User: What chemical problem does this site pose for an antibody Fv? The target is a DUF2642 domain-containing protein from an unclassified Geomicrobium, possibly just one domain of it.

Target: MIRWLLKCFCFRPQTLKGLLYKKVGKQVQVFTPFGVVSGTVVAVRGDYVVQIDADDREVLTNLWKIEMINEI

Starting design: VH: QVQLVQSGAEVAKPGTSVKLSCKASGYSSDRINQQWVKQRPGQGLEWIGTIFFGFDVAGYAQKFQGKATLTADKSSKTVYMHLSSLASEDSAVYYCARTQYDEKATEVYWGQGTSVTVSS VL: DIVMTQSHLSMSTSLGDPVSITCKASQDVGSYLAWYQQKPGQSPRRLIYSTSNRAIGVPDRFTGSGAGTDFTFTISSVQAEDLAVYYCQQKFGLTRTFGGGTKLEIK

Computed backbone of the complex, before any changes:
């Protein structure tokens, strides 16, 4: 039952930013306390990631709110 | 309502370059992307690339890597496509399409098309 | 790049009849699939996005379905104004790919 979630300290903004840069151009699920954002990663800025969803909308997610990511 | 107005028809010699423009008028959002699409006479649609205004990011079809370059001028709400090393196969109509959204809807607007003719 | 294949270059139907147009992807594109209509002499128009969602102002006779690699676009009751070429487009990742197009002709 112990999930990757116990490693939330590994998702500090700088570490997570590096991980997300490797996902640019990829379909990614971004999990937050408020829901899941699915889409293509198009940019990573200092404190957020930008994804494009299936409706071509740009969705910005603050890095500090991200609990998990999953490439799909 | 947003209208996309593309630059006028071009006639160019092989080996030269051309820069096409696509200007939005009317309401505009900061959260937009624009794609460029090629269509040769009697042929289907070919995606060239898409530019995401807010982040200076563009994706291109492999076929158009090195052929097409997309840039944007946010203040004038204009996207440009530069086509290099023109050849006869570059003769086509080029469409731009803009996706923009607000809380109510996501809209896709198409320009009228720009004809490019590469004459020998 | 992902290849999108529309197996029929043209299809012929009668007014009021249903018609279905298919599109196959060379790899799994999830639900990231749109359908466009291009009438003679006009710019394209988006009809369907995210596989099955109609764009604003699109009549409900136009529907989309499918997932992964196999997608279908259906007109439940063909009208005269539906004479056009129909294209699928995948939007998986940073690249896009149109299918080759299917021309709908009305008998």
């Amino acid at each position: 039952m112990i999930r990757w979630l116990l490693k939330c300290f590994c998702f500090r903004p700088q570490t997570l930013k590096g991980l997300l840069y490797k996902k640019v151009g990829k379909q990614v699920q971004v999990f937050t306390p408020f829901g899941v954002v699915s889409g293509t990663v198009v940019a990573v800025r200092g404190d957020y990631v930008v994804q494009i969803d299936a409706d071509d909308r740009e969705v910005l997610t603050n890095l500090w709110k991200i609990e998990m990511i999953n490439e799909i | 309502q947003v209208q996309l107005v593309q630059s006028g028809a071009e006639v160019a010699k092989p080996g030269t370059s051309v820069k096409l423009s696509c200007k939005a008028s009317g309401y505009s959002s900061d959260r937009i992307n624009q794609q460029w699409v090629k269509q040769r006479p009697g042929q289907g649609l070919e995606w060239i690339g898409t530019i995401f205004f807010g982040f200076d990011v563009a994706g291109y079809a492999q076929k158009f890597q090195g052929k097409a370059t997309l840039t944007a001028d946010k203040s004038s709400k204009t996207v440009y496509m530069h086509l290099s090393s023109l050849a006869s196969e570059d003769s086509a109509v080029y469409y731009c399409a803009r996706t923009q959204y607000d809380e109510k809807a996501t809209e896709v607007y198409w320009g009228q098309g720009t004809s490019v003719t590469v004459s020998s | 790049d992902i290849v999108m294949t529309q197996s029929h270059l043209s299809m012929s139907t009668s007014l009021g009849d249903p018609v279905s147009i298919t599109c196959k992807a060379s790899q799994d594109v999830g639900s990231y699939l749109a359908w466009y209509q291009q009438k003679p002499g006009q710019s394209p128009r988006r009809l369907i996005y995210s596989t099955s969602n109609r764009a604003i102002g699109v009549p409900d006779r136009f529907t989309g379905s499918g997932a992964g690699t196999d997608f279908t676009f259906t007109i439940s009751s063909v009208q005269a104004e539906d004479l056009a070429v129909y294209y699928c487009q995948q939007k998986f990742g940073l690249t896009r790919t149109f299918g080759g197009g299917t021309k709908l002709e009305i008998k």

Expert: The antibody must cover greasy strand residues, including V42, V50 and I52, while accommodating an acidic turn carrying D53, D55, D56 and E58, with positive R45 and R57 also at the site. Numbering is sequential along each chain; antibody residues are marked heavy or light, and unmarked ones are the target's. All structures and outcomes here are computed predictions, untested by experiment.

User: With the starting design as the reference, is heavy F55Y + light R96D bad news for binding?

Expert: Yes, predicted binding suffers. In the reference, heavy F55 lies against target A43, Y48, V50, E58 and L60, and light R96 forms a salt bridge with D56. The candidate has no reliable pose. Putting an acid opposite D56 is a plausible cause, though neither mutation is tested alone.

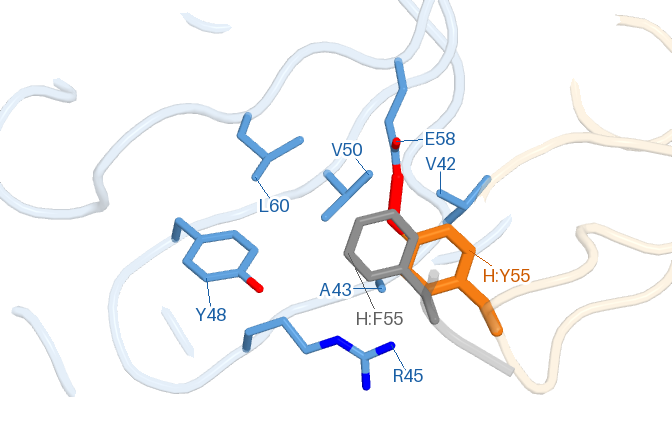
Heavy F55Y near target A43, V50 and E58, with the old side chain gray, the new one orange and target residues blue. Throughout, dashed lines are the polar contacts of just the one model drawn; only those that persist from model to model count as bonds in the text.

User: Would you keep light Y32F + light Y49A or drop it?

Expert: Keep it; predicted binding improves, making this the reference. Without its hydroxyl, light F32 loses hydrogen bonds to Q27 and the S38 backbone, but adds S38 and G39 to its packing on Q27, D53 and A54. Light A49 only grazes D55, where the tyrosine rested. A snugger ring at light 32 may outweigh those losses.

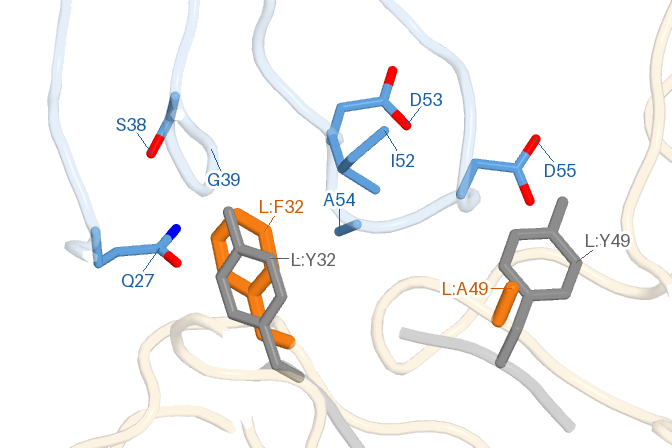
Light Y32F + light Y49A beside target Q27, S38, A54 and D55.

User: How does light F32K + light G93M look?

Expert: Poor; predicted binding deteriorates. Light K32 hydrogen bonds to the I52 backbone but retains only A54 from the ring's packing. Light M93 loses the glycine's backbone hydrogen bonds to Q27 and T40, suggesting there is little room for a side chain.

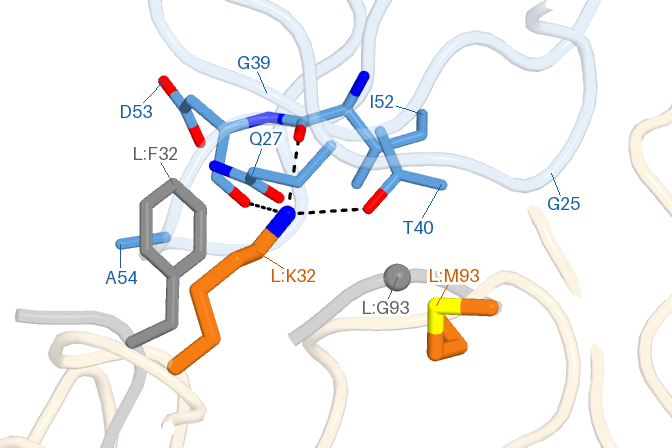
Light F32K + light G93M near target Q27, T40, I52 and A54.

User: Judge heavy F52W + heavy G54N + light F32E + light L94Y: does binding drop?

Expert: Yes, it is predicted to drop. Heavy W52 keeps the contacts with V42 and I52, while heavy N54 brushes E58 instead of R45. Light E32 hydrogen bonds to Q27 but packs only against A54, and light Y94 keeps G25 while losing T40. Reduced light chain packing is a likely contributor.

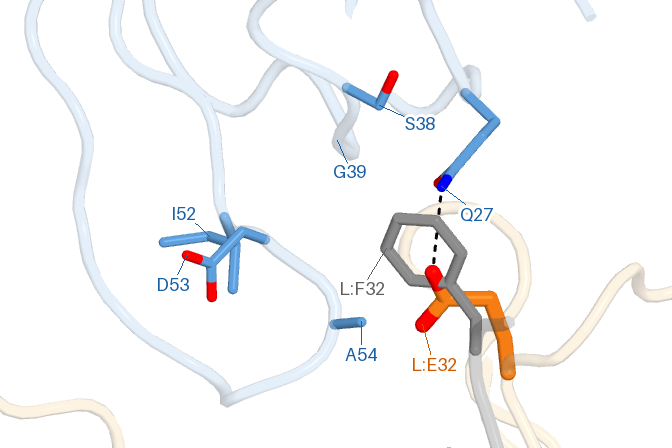
Light F32E near target Q27, D53 and A54.

User: Is light F32R + light F92Y a help, a hindrance or neither?

Expert: A predicted hindrance. Light R32 hydrogen bonds to Q27 and the backbones of I52 and D53, yet gives up packing on Q27, S38 and G39. Light Y92 keeps Q27 but loses I72. Polar bonds seem a poor substitute for a ring covering this patch.

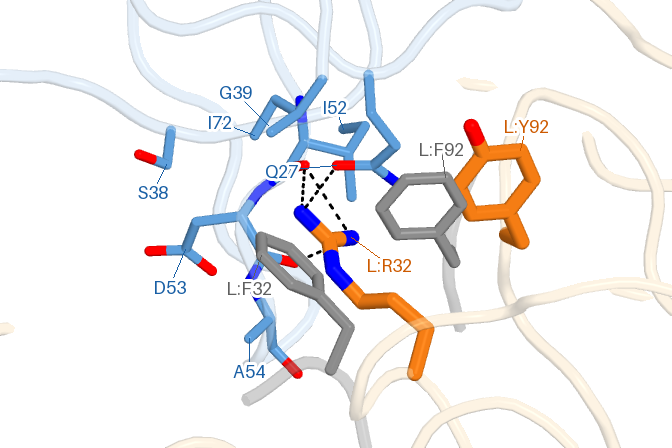
Light F32R + light F92Y near target Q27, D53 and I72.

User: Is heavy I32F + heavy F55Y bad news?

Expert: No, good news: predicted binding rises, and this becomes the reference. Heavy Y55 keeps A43 and V50, adds V42, and hydrogen bonds to E58. Tyrosine plausibly suits a greasy patch with an acid at its edge. Heavy 32 goes from grazing E58 to no persistent contact, so any contribution is probably indirect. The earlier setback with heavy F55Y now points more toward light R96D.

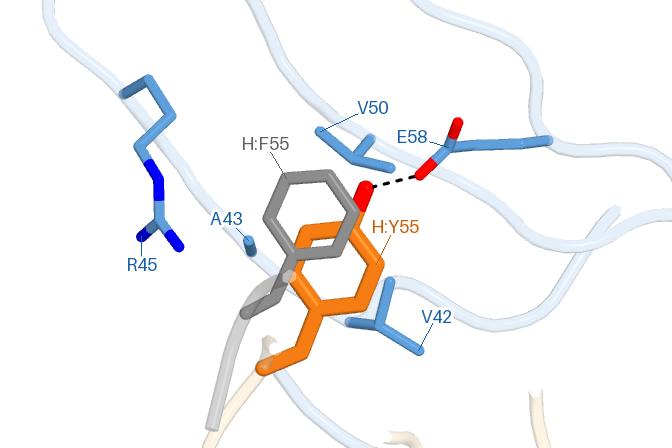
Heavy F55Y among target V42, A43, V50 and E58.

User: Keep or drop light F32Y + light R96K?

Expert: Drop it; predicted binding suffers. Light Y32 regains its hydrogen bonds to Q27 and the S38 backbone but stops packing on S38 and G39. Light R96 only skims D56 in this reference, and lysine makes no lasting contact. That hints at a preference for phenylalanine at light 32, without isolating it.

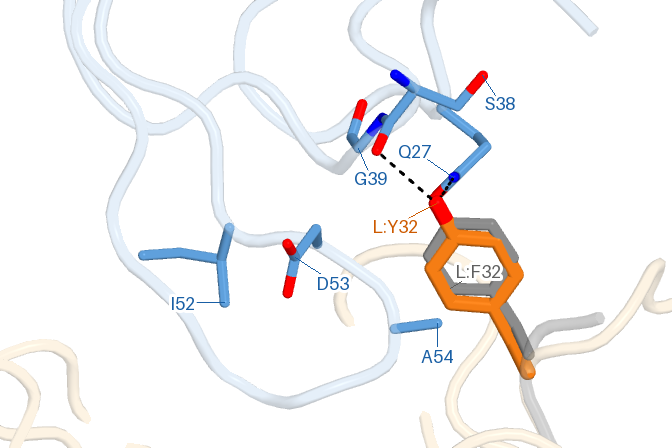
Light F32Y beside target Q27, S38 and G39.

User: How does heavy V57Y + heavy E103Y look?

Expert: Very poor; predicted binding deteriorates sharply. Heavy V57 lightly touches V24 and V42, whereas the tyrosine rests on V24 and G25. Heavy 103 has no stable contact either way. Heavy T106 loses a hydrogen bond to the D55 backbone, but the contacts don't explain so large a decline.

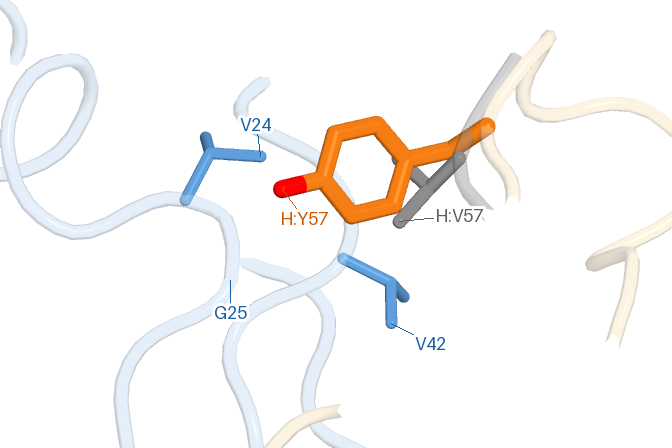
Heavy V57Y near target V24, G25 and V42.

User: Judge heavy Y55R + heavy T99I + light F92Y + light G93A: does binding drop?

Expert: Yes, steeply, in the prediction. Heavy R55 forms a salt bridge with E58, but abandons the greasy patch and sits near the like charge of R45. Heavy I99 still lies against D56. Light Y92 keeps I72 but loses Q27, and light A93 loses the backbone bonds to Q27 and T40. Either chain could be responsible.

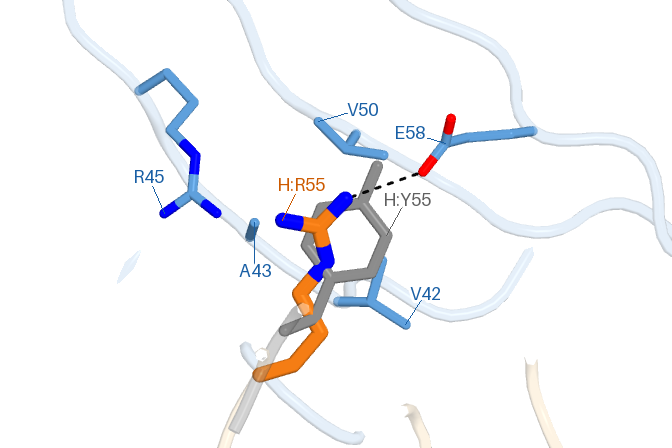
Heavy Y55R near target V42, R45 and E58.

User: What's your verdict on heavy Y101G + light L94Q?

Expert: Predicted binding is about the same, so the reference stays. Heavy G101 exchanges packing on I52, D56 and E58 for a backbone hydrogen bond with E58. Light Q94 loses T40 but stays on G25 and adds a backbone bond there. Gains and losses may cancel, and the ring at heavy 101 appears dispensable.

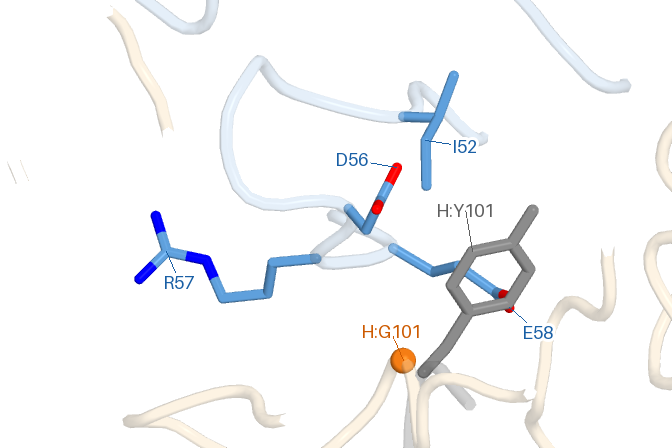
Heavy Y101G near target I52, D56 and E58.

User: Is light F92L + light G93E bad news?

Expert: Yes, predicted binding suffers badly. In the reference, light F92 contacts Q27 and I72, and light G93 hydrogen bonds to Q27 and T40. The candidate has no dependable pose, so its contacts are unknown, but the result fits the idea that light 93 needs glycine.

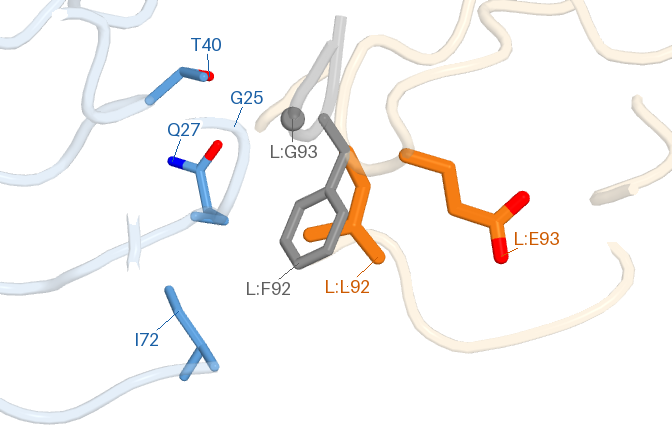
Light F92L + light G93E laid onto the reference pose, near target Q27, T40 and I72.

User: Would you keep heavy Y55D + light F92L?

Expert: Drop it; predicted binding falls heavily, with no trustworthy pose. Aspartate would replace the ring on V42, A43 and V50 with a negative charge near E58, a likely mismatch. Leucine may also fit Q27 and I72 less well than light F92 does.

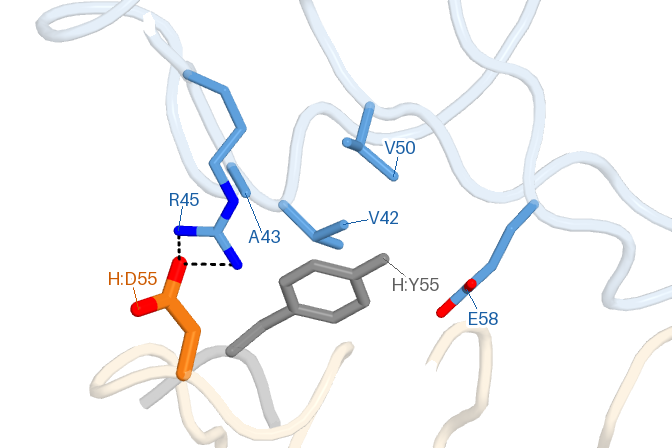
Heavy Y55D near target V42, V50 and E58.

User: How does heavy V57L + heavy Y101L + light A49Y + light N53K look?

Expert: Promising: predicted binding improves, and the candidate becomes the reference. Heavy L57 settles onto V24 and V42, which valine only brushed, and heavy L101 preserves packing on I52, D56 and E58. Light Y49 again rests on D55, while light K53 turns a hydrogen bond with D55 into a salt bridge. Better greasy contact and charge pairing may both contribute.

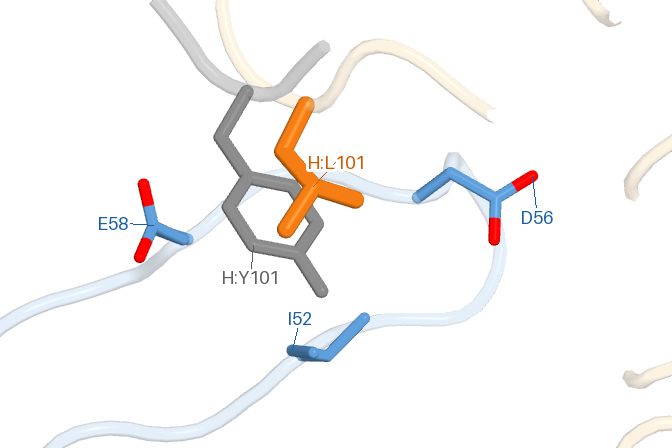
Heavy Y101L against target I52, D56 and E58.

User: Judge light F92M + light L94N: does binding drop?

Expert: No, it is predicted to climb, giving a new reference. Light M92 retains Q27 and I72, perhaps fitting them more easily with its flexible chain. Light N94 stays on G25 and adds a backbone hydrogen bond. Glutamine made that bond too without a net gain, so it may not be the whole explanation. Heavy T106 also gains a hydrogen bond to D56.

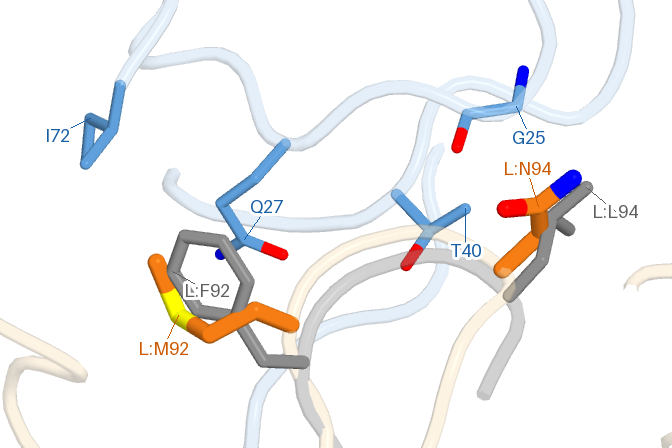
Light F92M + light L94N beside target G25, Q27 and I72.

User: Is heavy Y55K + heavy L101V a help or a hindrance?

Expert: A hindrance, by the prediction. Heavy K55 pairs with E58 and keeps V42, but loses A43 and V50 and approaches positive R45. Heavy V101 retains the leucine's partners and adds a backbone bond with E58, so lysine is the likelier cause.

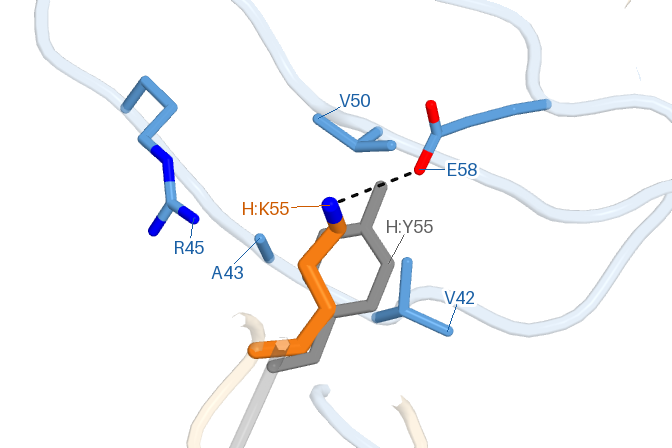
Heavy Y55K near target V42, R45 and E58.

User: Is light F32W + light S50E bad news?

Expert: Yes, predicted binding suffers greatly. The pose shifts, and light W32 holds only A54 from the phenylalanine's patch. Light S50 rested on A54 and hydrogen bonded to D55; glutamate instead puts a like charge beside D55. Bulk and repulsion could each displace the antibody.

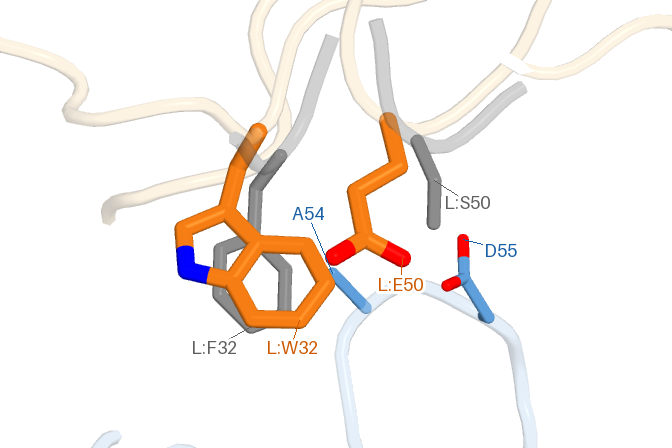
Light F32W + light S50E near target A54 and D55, with the old binder laid onto the new pose.

User: Keep or drop heavy R31K + heavy Y55T + light F32W + light N94P?

Expert: Drop it; predicted binding is far weaker, and no credible pose emerges. The mutations disturb heavy R31's salt bridge with E58, the packing of both rings, and light N94's backbone bond with G25. Proline cannot donate a backbone hydrogen bond, but the blame can't be apportioned.

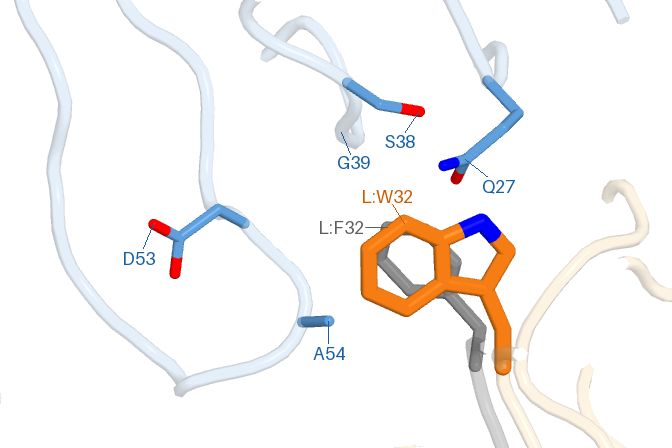
Light F32W laid onto the reference pose, near target Q27, S38 and A54.

User: How does heavy F52E + light Y49R + light G93T + light N94D look?

Expert: Very poor; predicted binding deteriorates markedly, leaving no reliable pose. In the reference, heavy F52 covers V42 and I52, light Y49 rests on D55, and light G93 and light N94 bond to Q27, T40 and G25 through their backbones. Charging a greasy contact and replacing the glycine are both plausible causes.

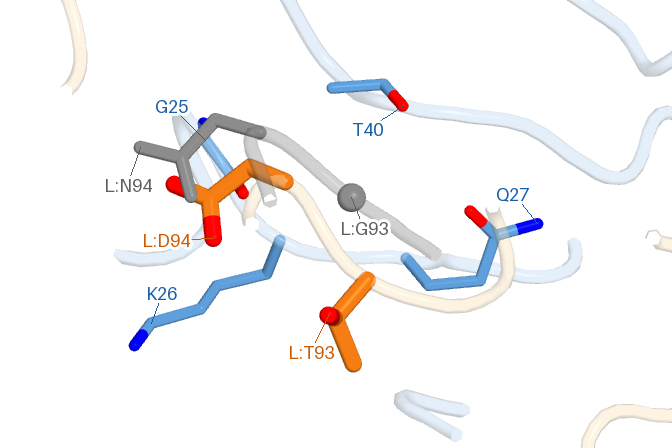
Light N94D + light G93T laid onto the reference pose, near target G25, Q27 and T40.

User: Which design comes out best?

Expert: The reference established by light F92M + light L94N, which is predicted to bind far better than the start, with a confidently modelled interface. It carries heavy I32F + V57L + F55Y + Y101L and light Y32F + N53K + F92M + L94N; light 49 is back to tyrosine.

Final design: VH: QVQLVQSGAEVAKPGTSVKLSCKASGYSSDRFNQQWVKQRPGQGLEWIGTIFFGYDLAGYAQKFQGKATLTADKSSKTVYMHLSSLASEDSAVYYCARTQLDEKATEVYWGQGTSVTVSS VL: DIVMTQSHLSMSTSLGDPVSITCKASQDVGSFLAWYQQKPGQSPRRLIYSTSKRAIGVPDRFTGSGAGTDFTFTISSVQAEDLAVYYCQQKMGNTRTFGGGTKLEIK

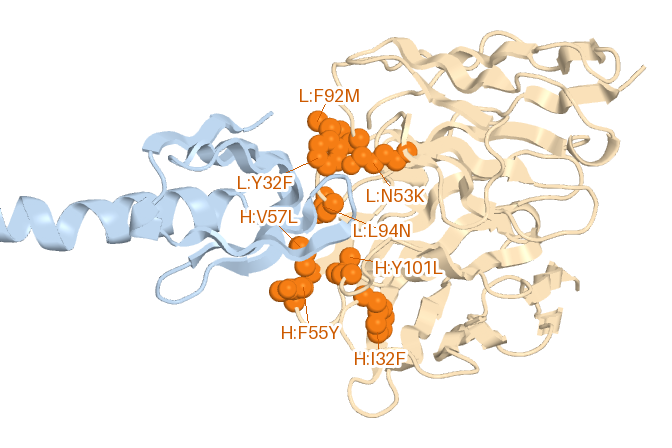
The final complex, with the target pale blue, the binder pale orange and side chains that differ from the start as orange spheres.

User: What does this target want from a binder?

Expert: The predictions favor uncharged cover over the strands, though every mutation was tested alongside others. Heavy F52, heavy L57 and heavy L101 cover V24, V42 and I52 between them, while heavy Y55 combines packing on V42, A43 and V50 with a hydrogen bond to E58. Light 32 does best as phenylalanine, spanning Q27, S38, G39, D53 and A54. Light M92 reaches Q27 and I72, and light G93 and light N94 supply backbone bonds to Q27, T40 and G25.

Positive charges are favored around the acidic turn: light K53 at D55, light R46 and light K91 at D56, and heavy R31 at E58. The predictions argue against acids facing that turn, charges at heavy 55 or light 32, tryptophan at light 32, and replacing light G93. Above all, they disfavor giving up broad ring packing for an extra hydrogen bond or salt bridge.